# Antibody Fv against the sulfur carrier protein CysO: substitution trials at the interface

## The starting design

The target is CysO, a small bacterial sulfur carrier protein. The binder is an antibody Fv made of a heavy and a light variable domain.

Target sequence: MNVTVSIPTILRPHTGGQKRVSASGDTLGAVISDLEANYSGISERLVDNGKLHRFVNIYVNDEDVRFSGGLDTEIADGDSVTILPAVAGG

Starting design, heavy then light: VH: QVQLQESGPGLVKPSETLSLTCTVSGYSISSRNFWGWIRQPPGKGLEWIGSIDSSGITNYNPSLKTRVTISVDTSKNQFSLKLSSVTAADTAVYYCARLGLQIRDDGELSEDGEAIWGQGTMVTVSS VL: QSALTQPPSASGSPGQSVTISCTGTSSDGVVLDYVSWYQQHPGKAPKLMIYEVSKRASGVPDRFSGSKSGNTASLTVSGLQAEDEADYYCSSVDTLMRMVFGGGTKLTVL

Predicted starting complex, target first:
Amino acid sequence: MNVTVSIPTILRPHTGGQKRVSASGDTLGAVISDLEANYSGISERLVDNGKLHRFVNIYVNDEDVRFSGGLDTEIADGDSVTILPAVAGG
Amino acid sequence: QVQLQESGPGLVKPSETLSLTCTVSGYSISSRNFWGWIRQPPGKGLEWIGSIDSSGITNYNPSLKTRVTISVDTSKNQFSLKLSSVTAADTAVYYCARLGLQIRDDGELSEDGEAIWGQGTMVTVSS
Amino acid sequence: QSALTQPPSASGSPGQSVTISCTGTSSDGVVLDYVSWYQQHPGKAPKLMIYEVSKRASGVPDRFSGSKSGNTASLTVSGLQAEDEADYYCSSVDTLMRMVFGGGTKLTVL
């Protein structure tokens, strides 16, 4: 499954400044592993102890993945993945 | 006008806990700001200790993380710092601040809120 | 050592311009899009001068300006005046939203 991933300003040091990058995987966790293979160090900012990092929110097609299985969220070809900074309650 | 004021003991014995409170006036601590503690040893630079948001989510300097607790009391419009097991190296002026970072409506992080600092309080660690 | 590097001192004569640098690296995870500059006179709290690289804080005269290029942010003080003599700190955040300060620059007005 091929997806476009939108990278927030706070994480762009990991992608050399790129706002959008391509990745592949059948789940969000697999997509994040694919990102790490191309952008070293980014996985540590997205995942902490097997769960999404507390300082990020991730959306698949505008749905917060915390409500769709977290890292186990299924990914379809052409899906849009958006990474944003997180605040409590938000 | 927004004001921040530090309060707490100016003298703390080694191995004890340093405890400070920041009182916020003219602005609700429940707003979508980050609230921080920064310190400055005499004649030295600024060091960020940590921050807290209105929901109680904290972020700490890794070098201090095991000794630091920051908390918020929305009913008193205050946030606080506890630093345990202090030594002479913890002698500094301690500042509280409303940090400038906020999350915009588009979900990105920006500094739309200008940072505001307290006047600072000197804390000496001595026998 | 700080992830933001500043020269320890800078100087200029009244009316001249001085630029203070603040250098990070991408390997330290510092996000220069969030650089702020603080002025600190002796015995006083730091005062915000510039935020988000180039935006002047309320009440700050336009002879203070900020910019960035590559891994370096810069504060420029033009038309130097005696009251500009102070310590100047840059700050930003890293990719984990942790605040970072430069080591400070003592600006002397000759």

Residues are numbered sequentially along each chain shown, not by an antibody scheme. Every pose and verdict below is a structure prediction model's opinion of the interface; nothing here is a laboratory measurement.

The starting design sits across two neighbouring parts of CysO. The heavy chain covers the target's C-terminal tail. F34 in CDR-H1 and I103 in CDR-H3 rest on target V87, with I103 also touching P85, while CDR-H2 lies along A88, where the D53 side chain hydrogen-bonds to the backbone. Further along CDR-H3, E108 forms a salt bridge with target R12 and hydrogen-bonds to T9.

The light chain covers the target's T9 to H14 stretch and R45. V31 and Y34 in CDR-L1 sit against T9 and I10, and V31 reaches P13. In CDR-L3, T95 contacts P13 and H14 and hydrogen-bonds to R45, L96 lies on R45, and M97 meets I10.

## Trial 1: heavy I103W + G107I, light V31I

The trial combines two CDR-H3 substitutions with one in CDR-L1, and the modelled interface deteriorates. I103 touches target P85 and V87, G107 only grazes L84 and P85, and V31 rests on T9, I10 and P13. The model finds no reliable placement for the replacements. All three are larger than what they replace, so crowding is a likely cause. The starting design remains the incumbent.

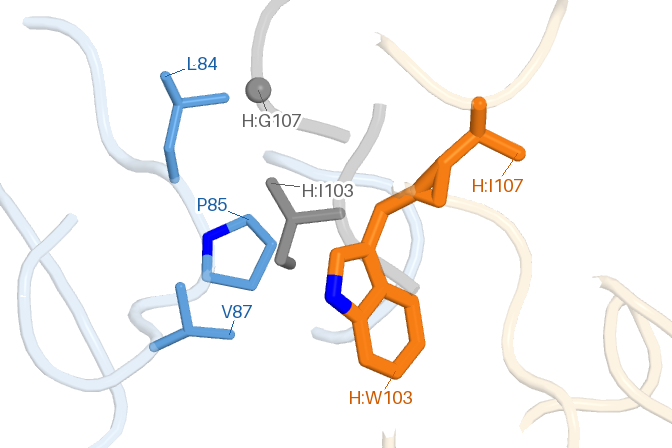
Close-up of heavy I103W and G107I laid onto the earlier design's pose, with the old side chains gray, the new ones orange and target residues L84, P85 and V87 blue. These views use one predicted model apiece and draw its polar contacts as dashes; a bond that most other predictions lack is treated as absent in the text.

## Trial 2: heavy D106R + G107F, light T95G

This set is predicted to weaken binding. Light T95 starts with contacts to target P13 and H14 and a hydrogen bond to R45; glycine has no side chain with which to replace them, which probably contributes. Heavy D106 and G107 make only slight contact with L84 and P85, and their larger replacements have no dependable pose. The incumbent stands.

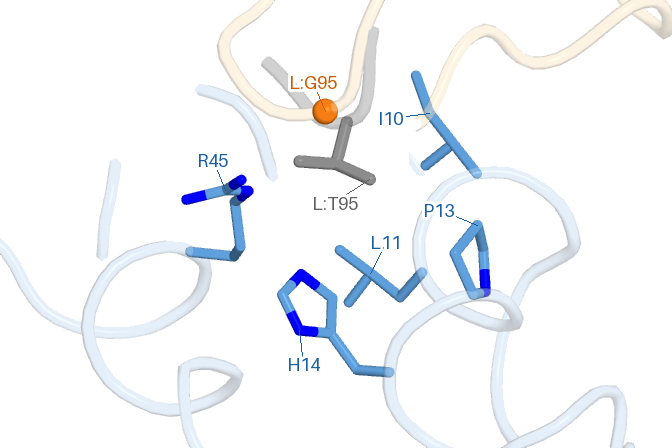
Close-up of light T95G beside target residues I10, L11, P13, H14 and R45.

## Trial 3: heavy I103F, light Y34P + D94T

Another predicted loss against the starting design. Heavy I103 gives up a compact side chain on P85 and V87 for a larger aromatic one. Light Y34 gives up the ring that covers target T9 and I10, and proline offers a much smaller surface, a plausible part of the problem. D94 has only a marginal contact with I10. None of the new residues is placed with confidence, and none is kept.

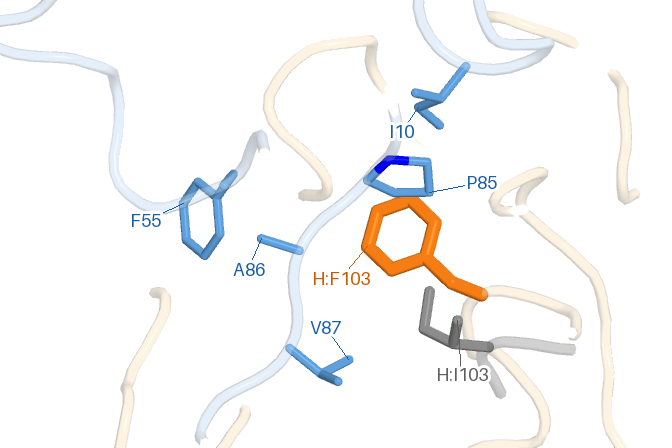
Close-up of heavy I103F laid onto the earlier design's pose, with target residues I10, F55, P85, A86 and V87.

## Trial 4: heavy T58H + I103M, light Y34S

The modelled interface deteriorates here too. At heavy 103, methionine is longer and more flexible than the isoleucine that meets P85 and V87. At light 34, serine removes the aromatic surface over T9 and I10, which may well cost contact area. Heavy T58 in CDR-H2 merely brushes target F55 beforehand. The new contacts cannot be read with confidence, and the incumbent is unchanged.

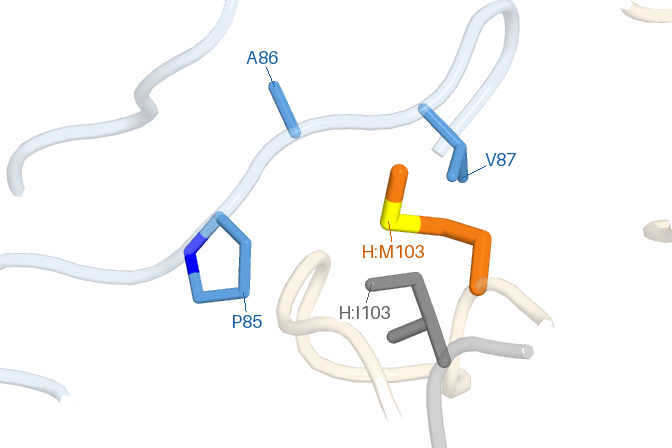
Close-up of heavy I103M laid onto the earlier design's pose, with target residues P85, A86 and V87.

## Trial 5: heavy F34W + L109Q

With both changes in the heavy chain, the prediction is for weaker binding. F34 in CDR-H1 lies on target V87, and tryptophan keeps the aromatic character but adds bulk. L109 in CDR-H3 lightly touches I10 and P85; glutamine puts a polar group beside these nonpolar neighbours, a likely mismatch. The trial cannot say which change matters more. The starting design is still the incumbent.

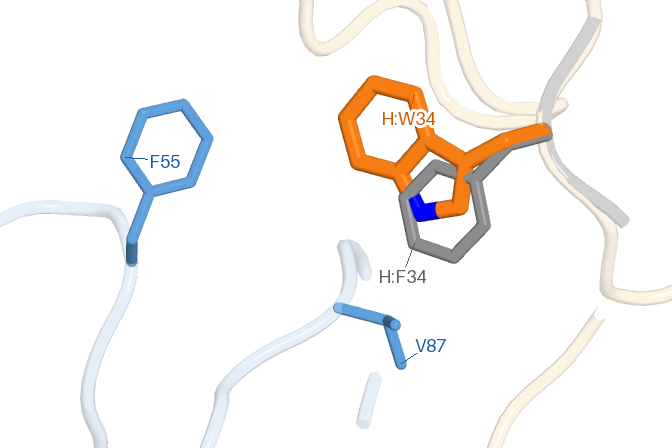
Close-up of heavy F34W laid onto the earlier design's pose, with target residues F55 and V87.

## Trial 6: heavy F34S + I103V, light L96W

This combination brings a predicted gain, and all three substitutions carry forward into a new incumbent. Light L96 touches only target R45, whereas W96 covers E44, R45 and H53; a broad aromatic side chain suits that wider surface and can sit favourably beside a positively charged arginine. Heavy S34 loses the contact with V87, and V103 keeps V87 but not P85. Heavy L109, itself unchanged, now rests on P85. The three changes arrive together, so none can claim the gain alone.

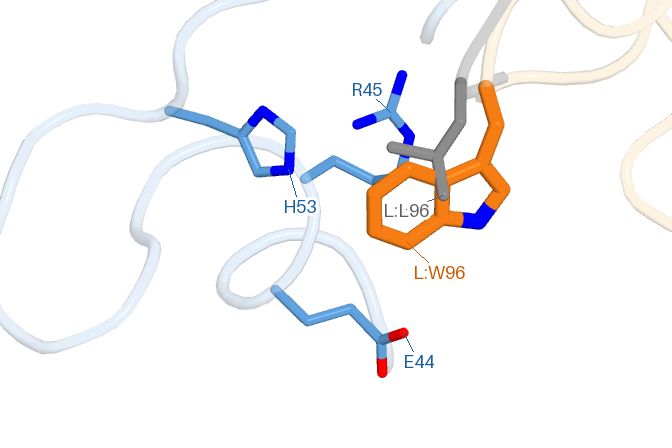
Close-up of light L96W with target residues E44, R45 and H53.

## Trial 7: light V93A + W96R

Measured against the new incumbent, this pair gives a large predicted loss. W96 covers E44, R45 and H53, and arginine replaces that aromatic surface with a positive charge next to target R45, where repulsion is likely. V93, also in CDR-L3, sits on I10, and alanine offers less nonpolar surface there. Neither new side chain has a trustworthy pose, and the incumbent keeps V93 and W96.

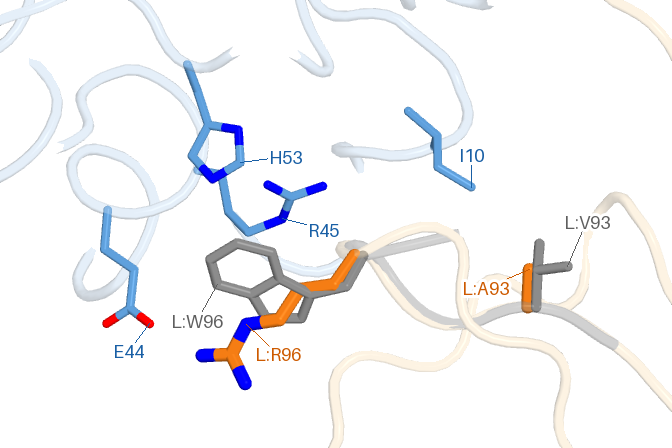
Close-up of light W96R and V93A laid onto the earlier design's pose, with target residues I10, E44, R45 and H53.

## Trial 8: heavy S55M, light Y34K + T95S

The modelled interface deteriorates sharply. Light Y34 lies over T9 and I10, and lysine exchanges its aromatic ring for a flexible charged chain, a poor match for I10. T95 touches L11, P13 and H14, and its backbone hydrogen-bonds to R45; serine keeps the hydroxyl but drops a methyl group. Heavy S55 has no lasting target contact in this incumbent. All three substitutions are dropped.

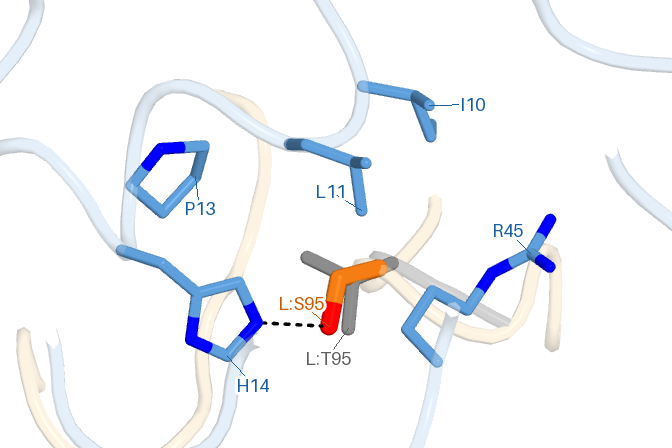
Close-up of light T95S with target residues I10, L11, P13, H14 and R45.

## Trial 9: heavy V103I + G107S, light T95I

Binding is predicted to weaken greatly. The heavy V103I substitution restores the starting residue at a site that touches V87, while G107S adds a small polar side chain near L84 and P85. At light 95, isoleucine is bulkier and lacks the hydroxyl. The incumbent's hydrogen bond to R45 comes from the T95 backbone, however, so the missing hydroxyl alone does not explain the result. The incumbent is retained.

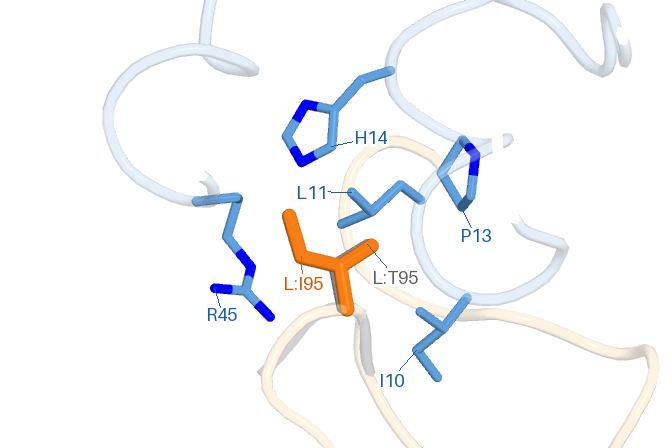
Close-up of light T95I laid onto the earlier design's pose, with target residues I10, L11, P13, H14 and R45.

## Trial 10: heavy V103S + D106W + E108R

Three CDR-H3 substitutions together produce a large predicted loss. E108 contacts P8, hydrogen-bonds to T9 and pairs its negative charge with target R12. Arginine reverses that charge, so attraction probably becomes repulsion. V103S also places a polar group where valine meets V87, and D106W adds great bulk near L84. The incumbent keeps all three original residues.

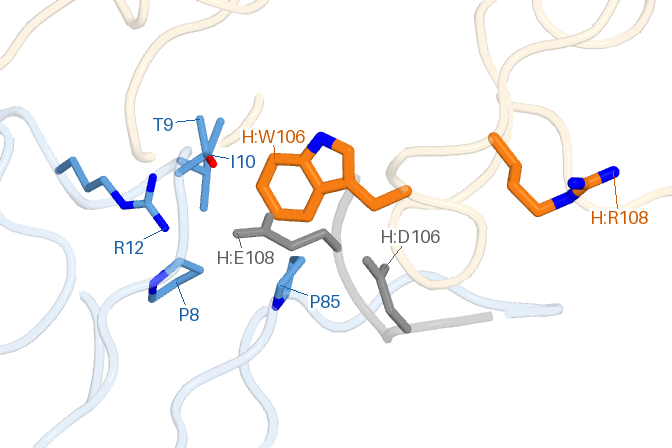
Close-up of heavy E108R and D106W laid onto the earlier design's pose, with target residues P8, T9, I10, R12 and P85.

## Trial 11: heavy D53L + G107S, light V31T

The modelled interface is far worse with this set. Light V31 sits against T9, I10 and P13, and threonine is similar in size but more polar, which may suit I10 and P13 less well. Heavy D53 makes only light contact with V87 and A88 in this incumbent, and leucine removes its charge. G107 is again at the edge of L84 and P85. Nothing from the trial is carried forward.

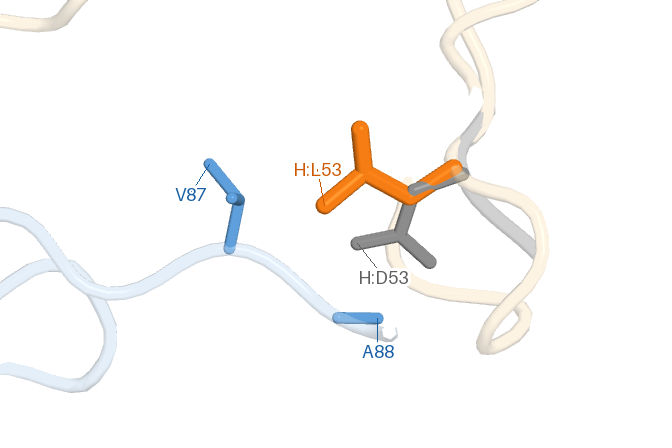
Close-up of heavy D53L laid onto the earlier design's pose, with target residues V87 and A88.

## Trial 12: heavy S54T + V103A

This pair yields a predicted gain, and both substitutions enter the incumbent. The contacts do not explain why. In CDR-H2, residue 54 has no stable target contact either as serine or as threonine. In CDR-H3, A103 gives up the contact that V103 makes with V87. The result does suggest that this contact is not indispensable, but it cannot separate the two changes.

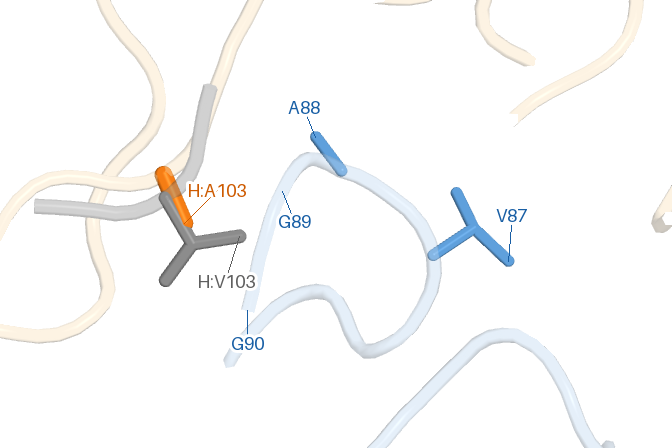
Close-up of heavy V103A with target residues V87, A88, G89 and G90.

## Trial 13: heavy Q102W, light Y34F + W96L

Against the updated incumbent, the predicted loss is large. W96 reaches E44, R45, H53 and F55, and leucine, the starting residue, lacks the aromatic surface to cover them all, a likely contributor. Y34F keeps the ring over T9 and I10 but removes its hydroxyl. Heavy Q102 has just a faint contact with G89 before tryptophan replaces it. The incumbent stays as it is.

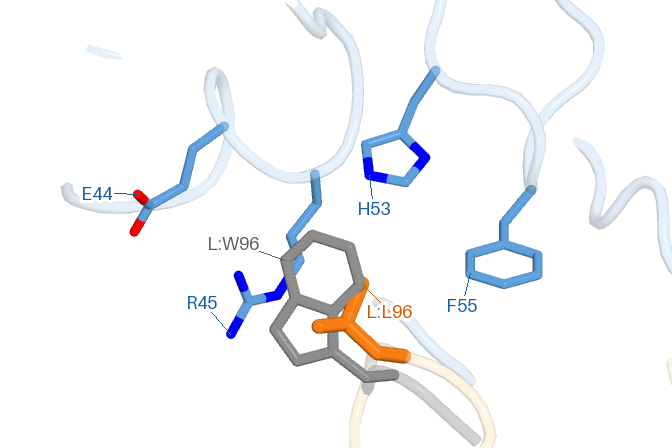
Close-up of light W96L with target residues E44, R45, H53 and F55.

## Trial 14: heavy D53T + L101M + E108T

Binding is predicted to be much weaker. Threonine at 108 is still polar but has no charge to pair with target R12, so the salt bridge cannot form. That is the clearest chemical deficit, though not an isolated one. D53 and L101 have only slight contacts, with V87 and A88 respectively, and their replacements cannot be placed reliably. All three substitutions are set aside.

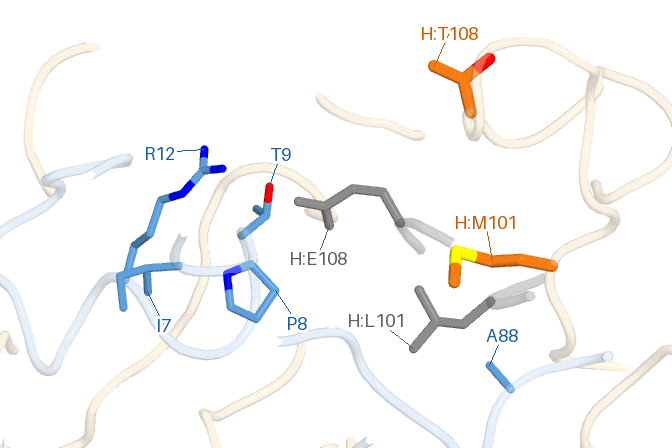
Close-up of heavy E108T and L101M laid onto the earlier design's pose, with target residues I7, P8, T9, R12 and A88.

## Trial 15: heavy D106G, light G29R + V31T

The modelled interface again deteriorates heavily. In CDR-L1, V31T brings a polar group to the contact with T9, I10 and P13, while G29R puts a long, charged side chain where glycine only skims P13. Crowding or poor polarity match could each contribute. Heavy D106G removes a side chain that has little contact with L84. The incumbent is unaltered.

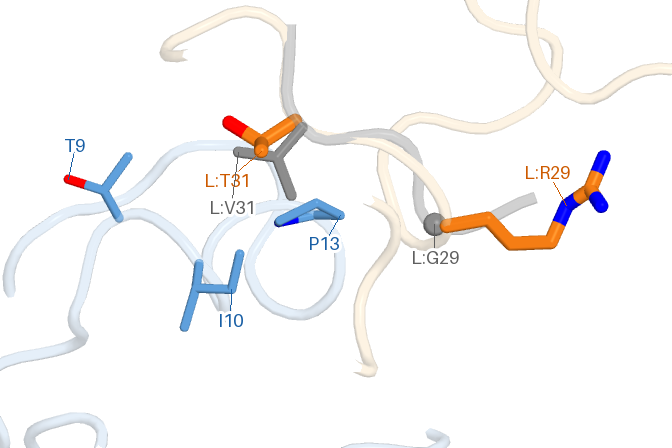
Close-up of light V31T and G29R laid onto the earlier design's pose, with target residues T9, I10 and P13.

## Trial 16: light D33F + Y34F + T95S

These three light-chain substitutions result in a large predicted loss. D33 touches T9, Y34 covers T9 and I10, and T95 meets L11, P13, H14 and R45, with a hydrogen bond to R45. The set removes a charge, a hydroxyl and a methyl group in turn, so the local polarity and fit both change. Which matters most is unresolved, and the incumbent keeps D33, Y34 and T95.

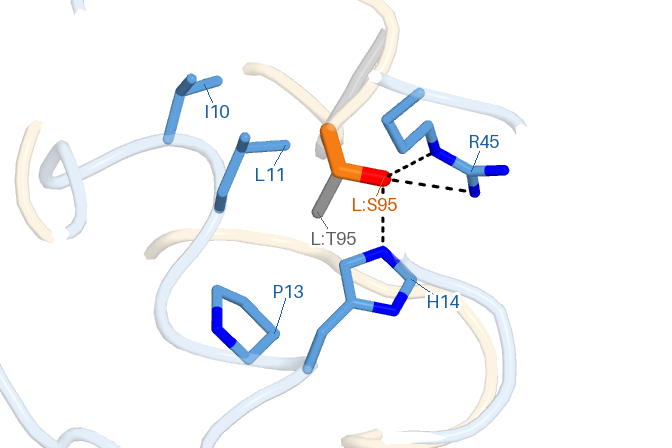
Close-up of light T95S with target residues I10, L11, P13, H14 and R45.

## Trial 17: heavy A103V, light S26P + V93L

The modelled interface improves, and all three substitutions join the incumbent. Heavy V103 regains V87 and adds G90, while light L93 turns a slight touch on I10 into a firmer contact; more nonpolar surface at both sites is a reasonable explanation. Heavy D53, unchanged, again hydrogen-bonds through its side chain to the A88 backbone. Light P26 has no stable target contact, so its share, if any, is unclear.

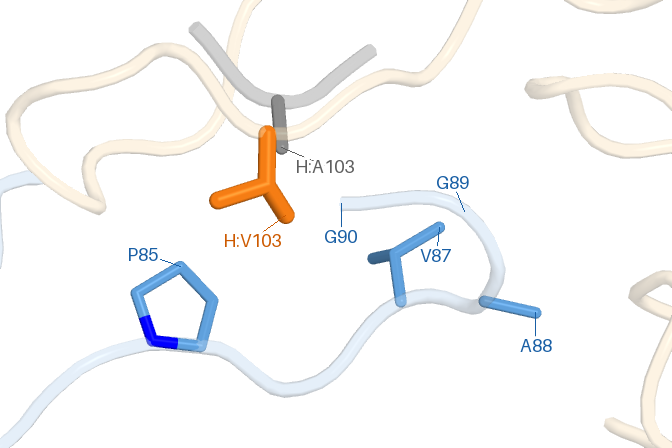
Close-up of heavy A103V with target residues P85, V87, A88, G89 and G90.

## Trial 18: heavy S55T + V103F, light V31I

This set gives a large predicted loss. Heavy V103 meets V87 and G90, and phenylalanine is much larger, so it may not fit the same space. Light V31I also adds size where valine already contacts T9, I10 and P13, and S55T does so beside A88. No replacement has a settled pose, and the incumbent from trial 17 remains.

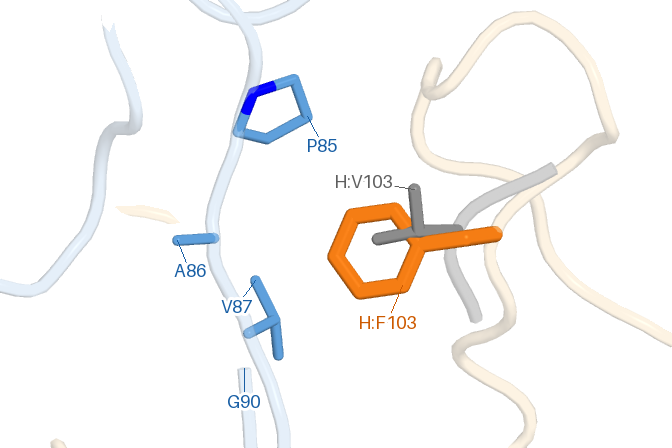
Close-up of heavy V103F with target residues P85, A86, V87 and G90.

## The final design

The overall best is the design from trial 17. Relative to the start it carries heavy F34S, S54T and I103V with light S26P, V93L and L96W, and together they amount to a large predicted gain.

Final design, heavy then light: VH: QVQLQESGPGLVKPSETLSLTCTVSGYSISSRNSWGWIRQPPGKGLEWIGSIDTSGITNYNPSLKTRVTISVDTSKNQFSLKLSSVTAADTAVYYCARLGLQVRDDGELSEDGEAIWGQGTMVTVSS VL: QSALTQPPSASGSPGQSVTISCTGTPSDGVVLDYVSWYQQHPGKAPKLMIYEVSKRASGVPDRFSGSKSGNTASLTVSGLQAEDEADYYCSSLDTWMRMVFGGGTKLTVL

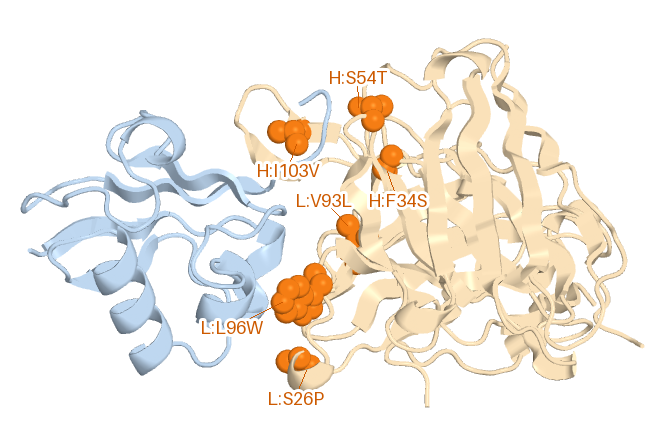
The whole final complex, with the target pale blue, the binder pale orange and the side chains that differ from the start shown as orange spheres.

## What this target wants from a binder

The predictions favor a binder that holds both the C-terminal tail and the T9 to H14 stretch with its neighbour R45. Every trial combines substitutions, so these lessons describe patterns, not isolated effects.

Heavy E108 is the main charged anchor. An acid suits target R12, and the sets that bring in arginine or threonine both fare far worse. Heavy D53 also merits keeping for its hydrogen bond to the A88 backbone; leucine and threonine there appear only in losing sets.

At heavy 103, near V87, a small nonpolar residue is the safest choice. Valine and alanine both appear in improving sets, so their order is unsettled, while tryptophan, phenylalanine, methionine and serine appear only in losing ones. Heavy G107 is best left as glycine, since no set that replaces it improves. Heavy 34 does not need an aromatic residue: serine is part of a gain.

On the light chain, a broad aromatic at 96 suits E44, R45 and H53, and arginine beside R45 is best avoided. Leucine at 93 gives I10 a nonpolar partner. V31, Y34 and T95 are worth preserving, because even close relatives such as isoleucine or threonine at 31, phenylalanine at 34 and serine at 95 occur only in sets predicted to do worse.